# Antibody substitutions against a diaminohydroxyphosphoribosylaminopyrimidine deaminase

Target, from Alphaproteobacteria (possibly one domain of the enzyme): MPKLKADEFYMRRALELAQAQLGRTEPNPAVGCVLVRKGAIVGEGVTADGGRPHAETQAIKMAGSRAQQATAYVTLEPCSHYGQTPPCAKALIEAGIARCVIACIDPYPQVNWRGAALLQESGIDTVIGCCENEALELNAKFFKQVLAK

Starting antibody Fv: VH: DVQLQESGPSLVKPSQTLSLTCSVTGDSITNDFWSWIRKFPGNRLEYMGYVTFSGSTYYNPSLKSRISITRDTSKNQYYLDLNSVTTEDTATYYCANFNLAYWGQGTLVTVSA VL: DIVLTQSPATLSVTPGNSVSLSCRASQSVVFLLHWYQQKSHESPRLLIKAADILESGIPSRFSGSGSGTDFTLSINSVETEDFGMYFCQQSIKQLRTFGGGTKLEIK

The site combines a target loop bearing Pro107, Pro109, Asn112 and Trp113 with helical stretches spanning Arg114 to Glu121 and Glu132 to Ala148. The heavy chain faces mainly Asn112 to Glu121, and the light chain the later stretch. Residues are numbered sequentially along each chain, not by an antibody scheme.

All structures here are modelled, and their effects on binding are computed rather than measured. Each mutant is built from and compared with the incumbent, the best design so far.

## 1. Light-chain F31L

Phe31 in CDR-L1 lies against target Leu136, Ala140, Phe143 and Lys144. With leucine here, predicted binding is sharply reduced, and the starting design stays. The model finds no reliable placement for the mutant. Leucine is also hydrophobic, but probably cannot cover this patch as a broad, flat ring does.

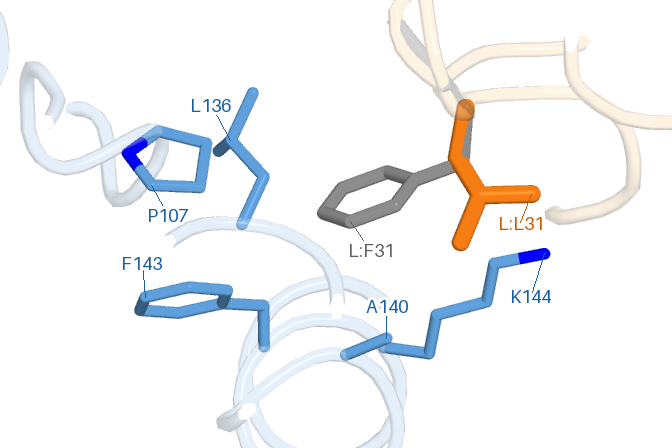
Light-chain F31L, laid onto the earlier pose near target Leu136, Ala140, Phe143 and Lys144, with the old side chain gray, the new one orange and target residues blue. Dashes in these pictures mark polar contacts in a single prediction; some don't hold up in repeat predictions, and the text doesn't count them.

## 2. Heavy-chain N99Q

Asn99 in CDR-H3 only grazes target Pro109. The mutant is more likely to bind, by the model, and becomes the incumbent.

Gln99 rests on Pro109 and hydrogen-bonds to target Asn112, so one extra methylene seems to bring the amide within reach. Elsewhere, heavy-chain Thr52 gains a hydrogen bond to target Glu121, while light-chain Lys49 loses its bond to the backbone of target Leu147.

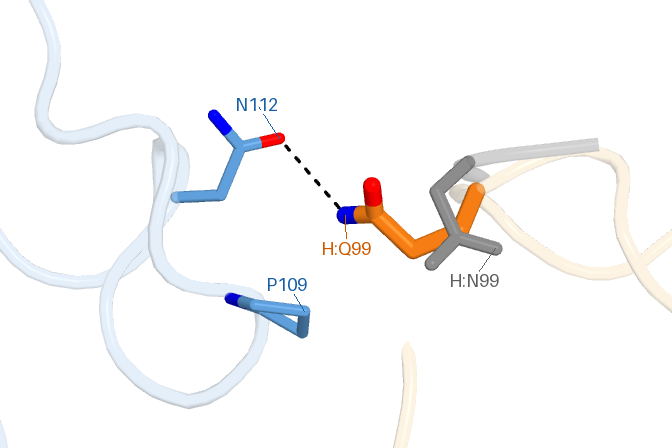
Heavy-chain N99Q beside target Pro109 and Asn112.

## 3. Heavy-chain D32N

Asp32 in CDR-H1 forms a salt bridge with target Arg114. Predicted binding is reduced, and the substitution is dropped.

Asn32 hardly reaches the arginine. Heavy-chain Gln99 also loses its hydrogen bond, although light-chain Lys49 regains its own. The likely cost is giving up a charge pair without forming a replacement contact.

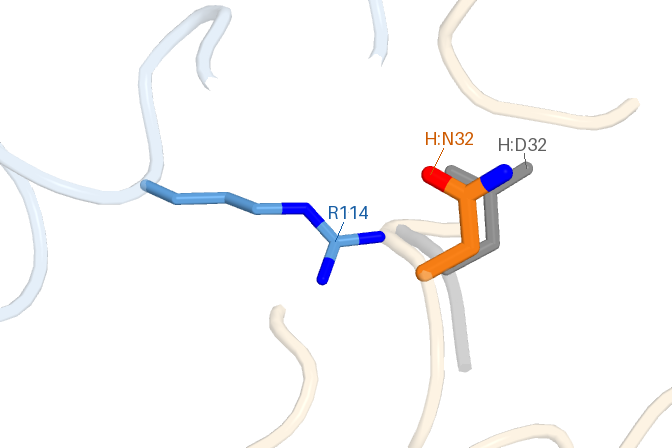
Heavy-chain D32N beside target Arg114.

## 4. Heavy-chain F53Y + F98L + light-chain V30A + L32M

In the heavy chain, Phe53 contacts target Arg114, and Phe98 target Asn112 and Trp113. In the light chain, Val30 contacts target Asn133 and Leu136, and Leu32 shares Leu136. The model rates this mutant far less likely to bind, so the incumbent stands.

Tyr53 adds a hydrogen bond to the Arg114 backbone, but Leu98 keeps only Trp113, Ala30 keeps only Leu136, and Met32 shifts to target Pro107. Thinner packing may outweigh the new bond, though no single substitution can be blamed.

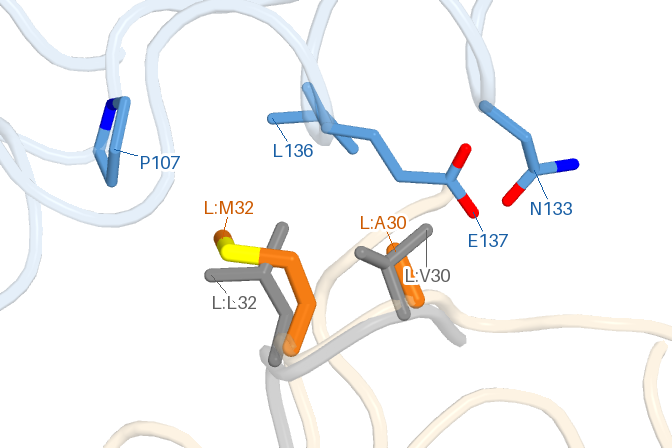
Light-chain V30A + L32M near target Pro107, Asn133 and Leu136.

## 5. Heavy-chain F98V

Phe98 in CDR-H3 sits against target Asn112 and Trp113. Valine greatly reduces predicted binding and is not kept.

Val98 just brushes Asn112 and no longer packs against Trp113, probably because it is too short. The bond from heavy-chain Thr52 to target Glu121 also disappears, as does a contact between light-chain Phe31 and target Pro107.

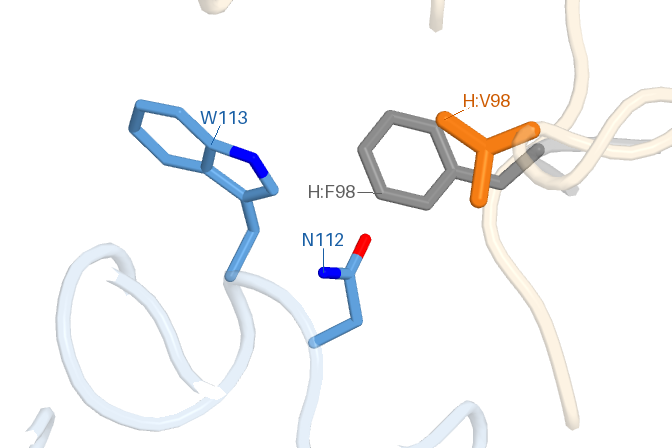
Heavy-chain F98V beside target Asn112 and Trp113.

## 6. Heavy-chain Y50L + light-chain L32M + D52T + K93A

Heavy-chain Tyr50 skims target Trp113. Light-chain Leu32 contacts target Leu136, while Asp52 and Lys93 form salt bridges with target Lys144 and Glu132, respectively. Predicted binding falls steeply, and the set is discarded.

Leu50 and Ala93 make no lasting contact, Thr52 scarcely meets Lys144, and Met32 again moves to target Pro107. Hydrogen bonds to the target appear at heavy-chain Asn31 and light-chain Lys49. Losing the salt bridges is a plausible cause, but the effects cannot be separated.

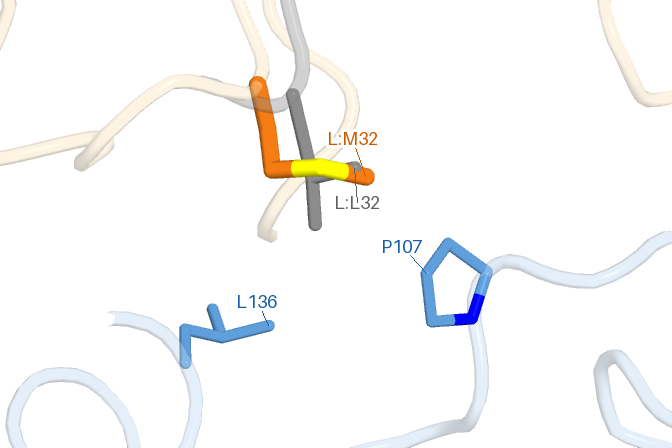
Light-chain L32M near target Pro107 and Leu136.

## 7. Light-chain F31V

In the incumbent, Phe31 covers target Pro107, Leu136, Ala140, Phe143 and Lys144. With valine, the antibody is much less likely to bind, by the model, and Phe31 stays. As with leucine, no dependable pose emerges, which suggests that the ring anchors the light chain.

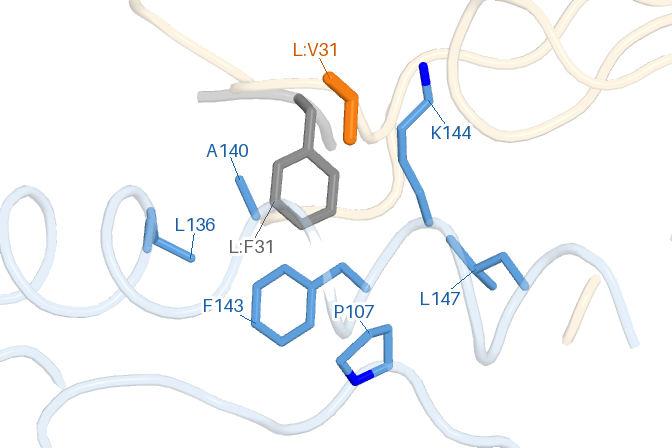
Light-chain F31V near target Pro107, Leu136, Ala140, Phe143 and Lys144.

## 8. Heavy-chain S54I

Ser54 in CDR-H2 hydrogen-bonds to target Glu121. Predicted binding is improved, making this mutant the incumbent.

Ile54 lies against target Ala117 and Glu121. Heavy-chain Thr52 and Ser56 lose their hydrogen bonds to Glu121 too, while the heavy-chain Asn31 backbone gains one to target Arg114. Covering the helix surface appears to be worth more than these polar bonds, which may compete with water.

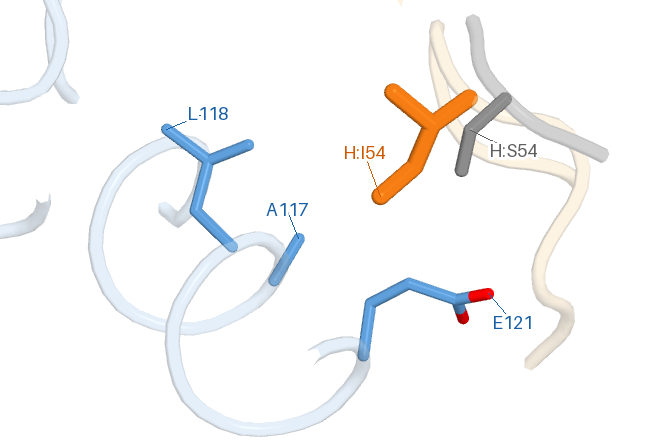
Heavy-chain S54I beside target Ala117, Leu118 and Glu121.

## 9. Heavy-chain F98L

Phe98 now packs only against target Trp113. Leucine leaves predicted binding essentially unchanged, and the incumbent is retained. Leu98 preserves the tryptophan contact that valine lost, so reach seems to matter more here than aromaticity.

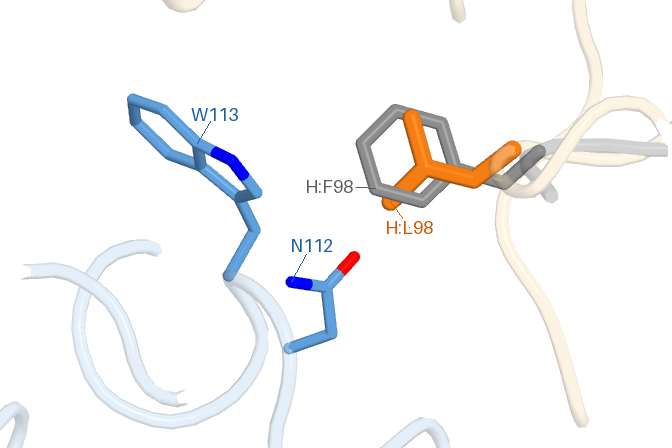
Heavy-chain F98L beside target Asn112 and Trp113.

## 10. Heavy-chain D32N + T52S + F98L + light-chain S91D

Heavy-chain Asp32 pairs with target Arg114, Thr52 grazes target Ala117, and Phe98 contacts target Trp113. Light-chain Ser91 has no stable target contact. The combination is more likely to bind, by the model, and all four substitutions enter the incumbent.

This time Asn32 hydrogen-bonds to Arg114, and Leu98 holds Trp113. Neither Ser52 nor Asp91 contacts the target steadily. These contacts do not explain the gain. D32N alone was unfavorable in an earlier incumbent, so its effect may depend on its surroundings.

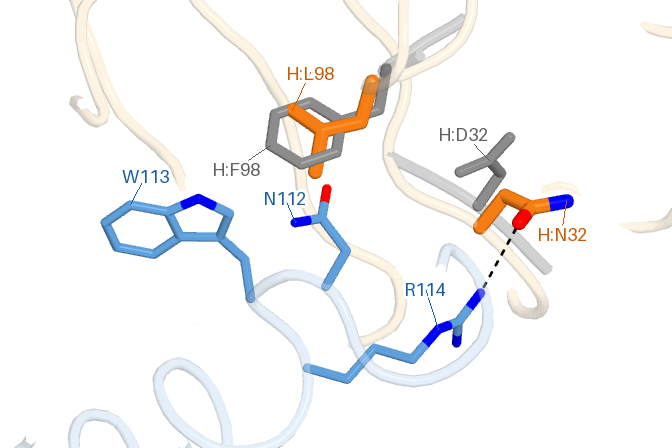
Heavy-chain D32N + F98L near target Asn112, Trp113 and Arg114.

## 11. Light-chain D52W

Asp52 in CDR-L2 makes a salt bridge with target Lys144. Tryptophan reduces predicted binding and is not carried forward.

Trp52 leans on the lysine, and the light-chain Ala50 backbone loses its hydrogen bond to that same residue. Added bulk apparently cannot replace these polar interactions.

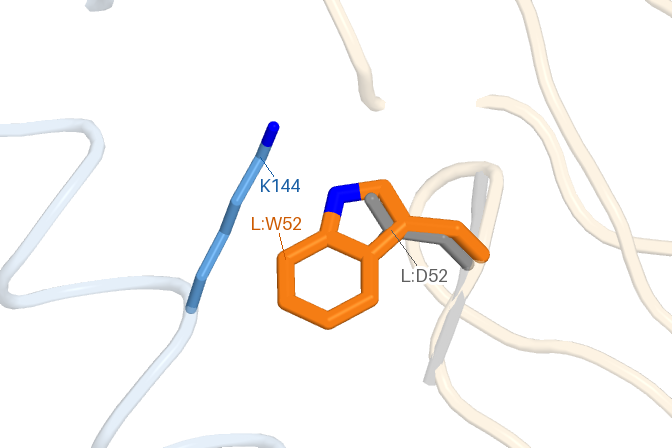
Light-chain D52W beside target Lys144.

## 12. Heavy-chain N31G + light-chain S28F + F31M + L32R

The heavy-chain Asn31 backbone bonds to target Arg114. Light-chain Ser28 brushes target Asn133, Phe31 spans the patch from target Leu136 to Lys144, and Leu32 contacts Leu136. Predicted binding is greatly reduced, leaving the incumbent in place.

The model cannot settle on a pose. Removing Phe31 could suffice, given mutants 1 and 7, although putting a charged arginine beside target Leu136 may contribute.

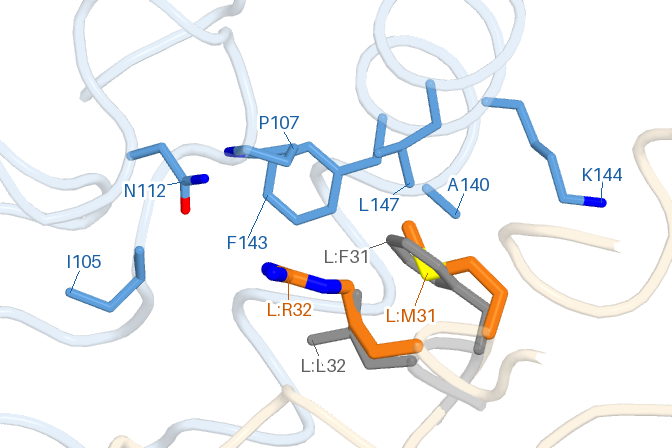
Light-chain F31M + L32R near target Pro107, Ala140, Phe143 and Lys144.

## 13. Heavy-chain F33Y

Phe33 in CDR-H1 rests against target Trp113 and Arg114. By the model, tyrosine makes binding far less likely, so Phe33 remains.

Tyr33 keeps that packing and hydrogen-bonds to the backbone of both residues. However, heavy-chain Asn32 loses its bond to Arg114, heavy-chain Ile54 its contact with target Leu118, and light-chain Ala50 its bond to target Lys144. Accommodating the hydroxyl may shift the antibody enough to loosen contacts in both chains.

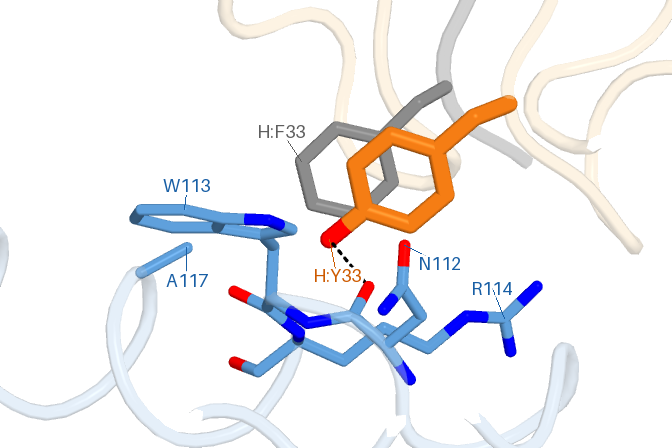
Heavy-chain F33Y beside target Trp113 and Arg114.

## 14. Heavy-chain S56T + light-chain S28A + D52S + I53T

Heavy-chain Ser56 lightly touches target Ala117 and Glu121, as light-chain Ser28 does target Asn133. Light-chain Asp52 pairs with target Lys144, and Ile53 covers target Lys144, Leu147 and Ala148. Predicted binding is strongly reduced, and none of these substitutions is kept.

Thr56 settles against Glu121, and Ala28 changes little. Ser52 gives up the salt bridge, Thr53 retains only Ala148, and light-chain Ala50 loses its backbone bond. A weaker hold on this end of the helix probably contributes, though no substitution is isolated.

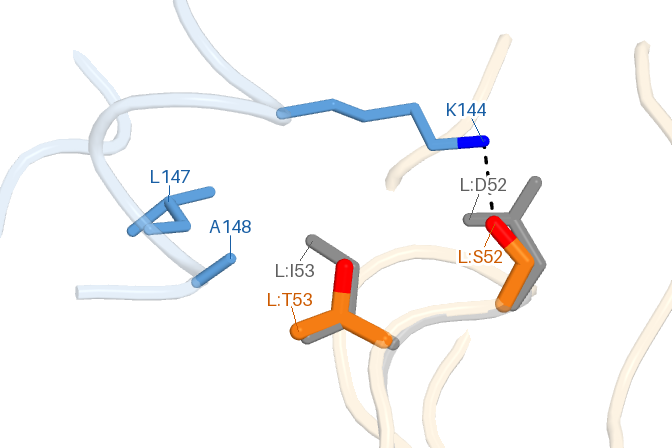
Light-chain D52S + I53T near target Lys144, Leu147 and Ala148.

## What this target wants from a binder

The best design is mutant 10, carrying heavy-chain D32N + T52S + S54I + F98L + N99Q and light-chain S91D. Its interface is modelled confidently, and predicted binding is greatly improved over the start.

Final sequence: VH: DVQLQESGPSLVKPSQTLSLTCSVTGDSITNNFWSWIRKFPGNRLEYMGYVSFIGSTYYNPSLKSRISITRDTSKNQYYLDLNSVTTEDTATYYCANLQLAYWGQGTLVTVSA VL: DIVLTQSPATLSVTPGNSVSLSCRASQSVVFLLHWYQQKSHESPRLLIKAADILESGIPSRFSGSGSGTDFTLSINSVETEDFGMYFCQQDIKQLRTFGGGTKLEIK

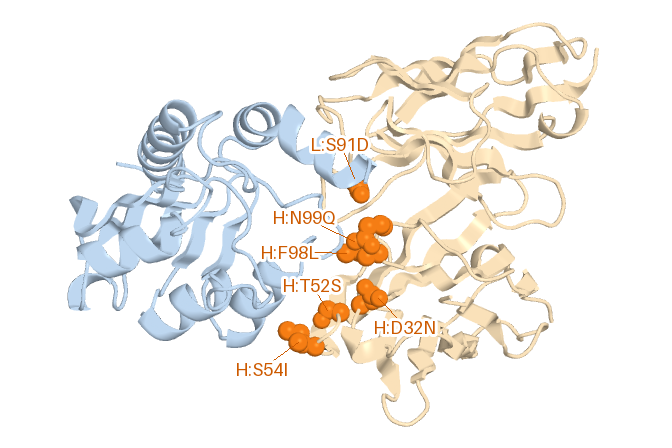
The final complex, with the target pale blue, the binder pale orange and side chains that differ from the start as orange spheres.

On the light chain, the predictions favor Phe31 over target Leu136, Ala140, Phe143 and Lys144, and Asp52 opposite Lys144. Hydrophobic Val30, Leu32 and Ile53, and Lys93 opposite target Glu132, also look worth keeping, although they were changed only in groups.

On the heavy chain, they favor Phe33 against target Trp113 and Arg114, with leucine or phenylalanine at 98 reaching Trp113. Hydrophobic Ile54 suits the surface at target Ala117, Leu118 and Glu121, and Gln99 is long enough to reach target Pro109 and Asn112. Position 32 appears to need a polar side chain that actually engages Arg114.

The predictions argue against trading the light-chain Phe31 ring for an aliphatic side chain, removing the charge at light-chain 52, shortening heavy-chain 98 to valine, or adding a hydroxyl to heavy-chain Phe33. New hydrogen bonds are a poor guide unless the surrounding contacts survive.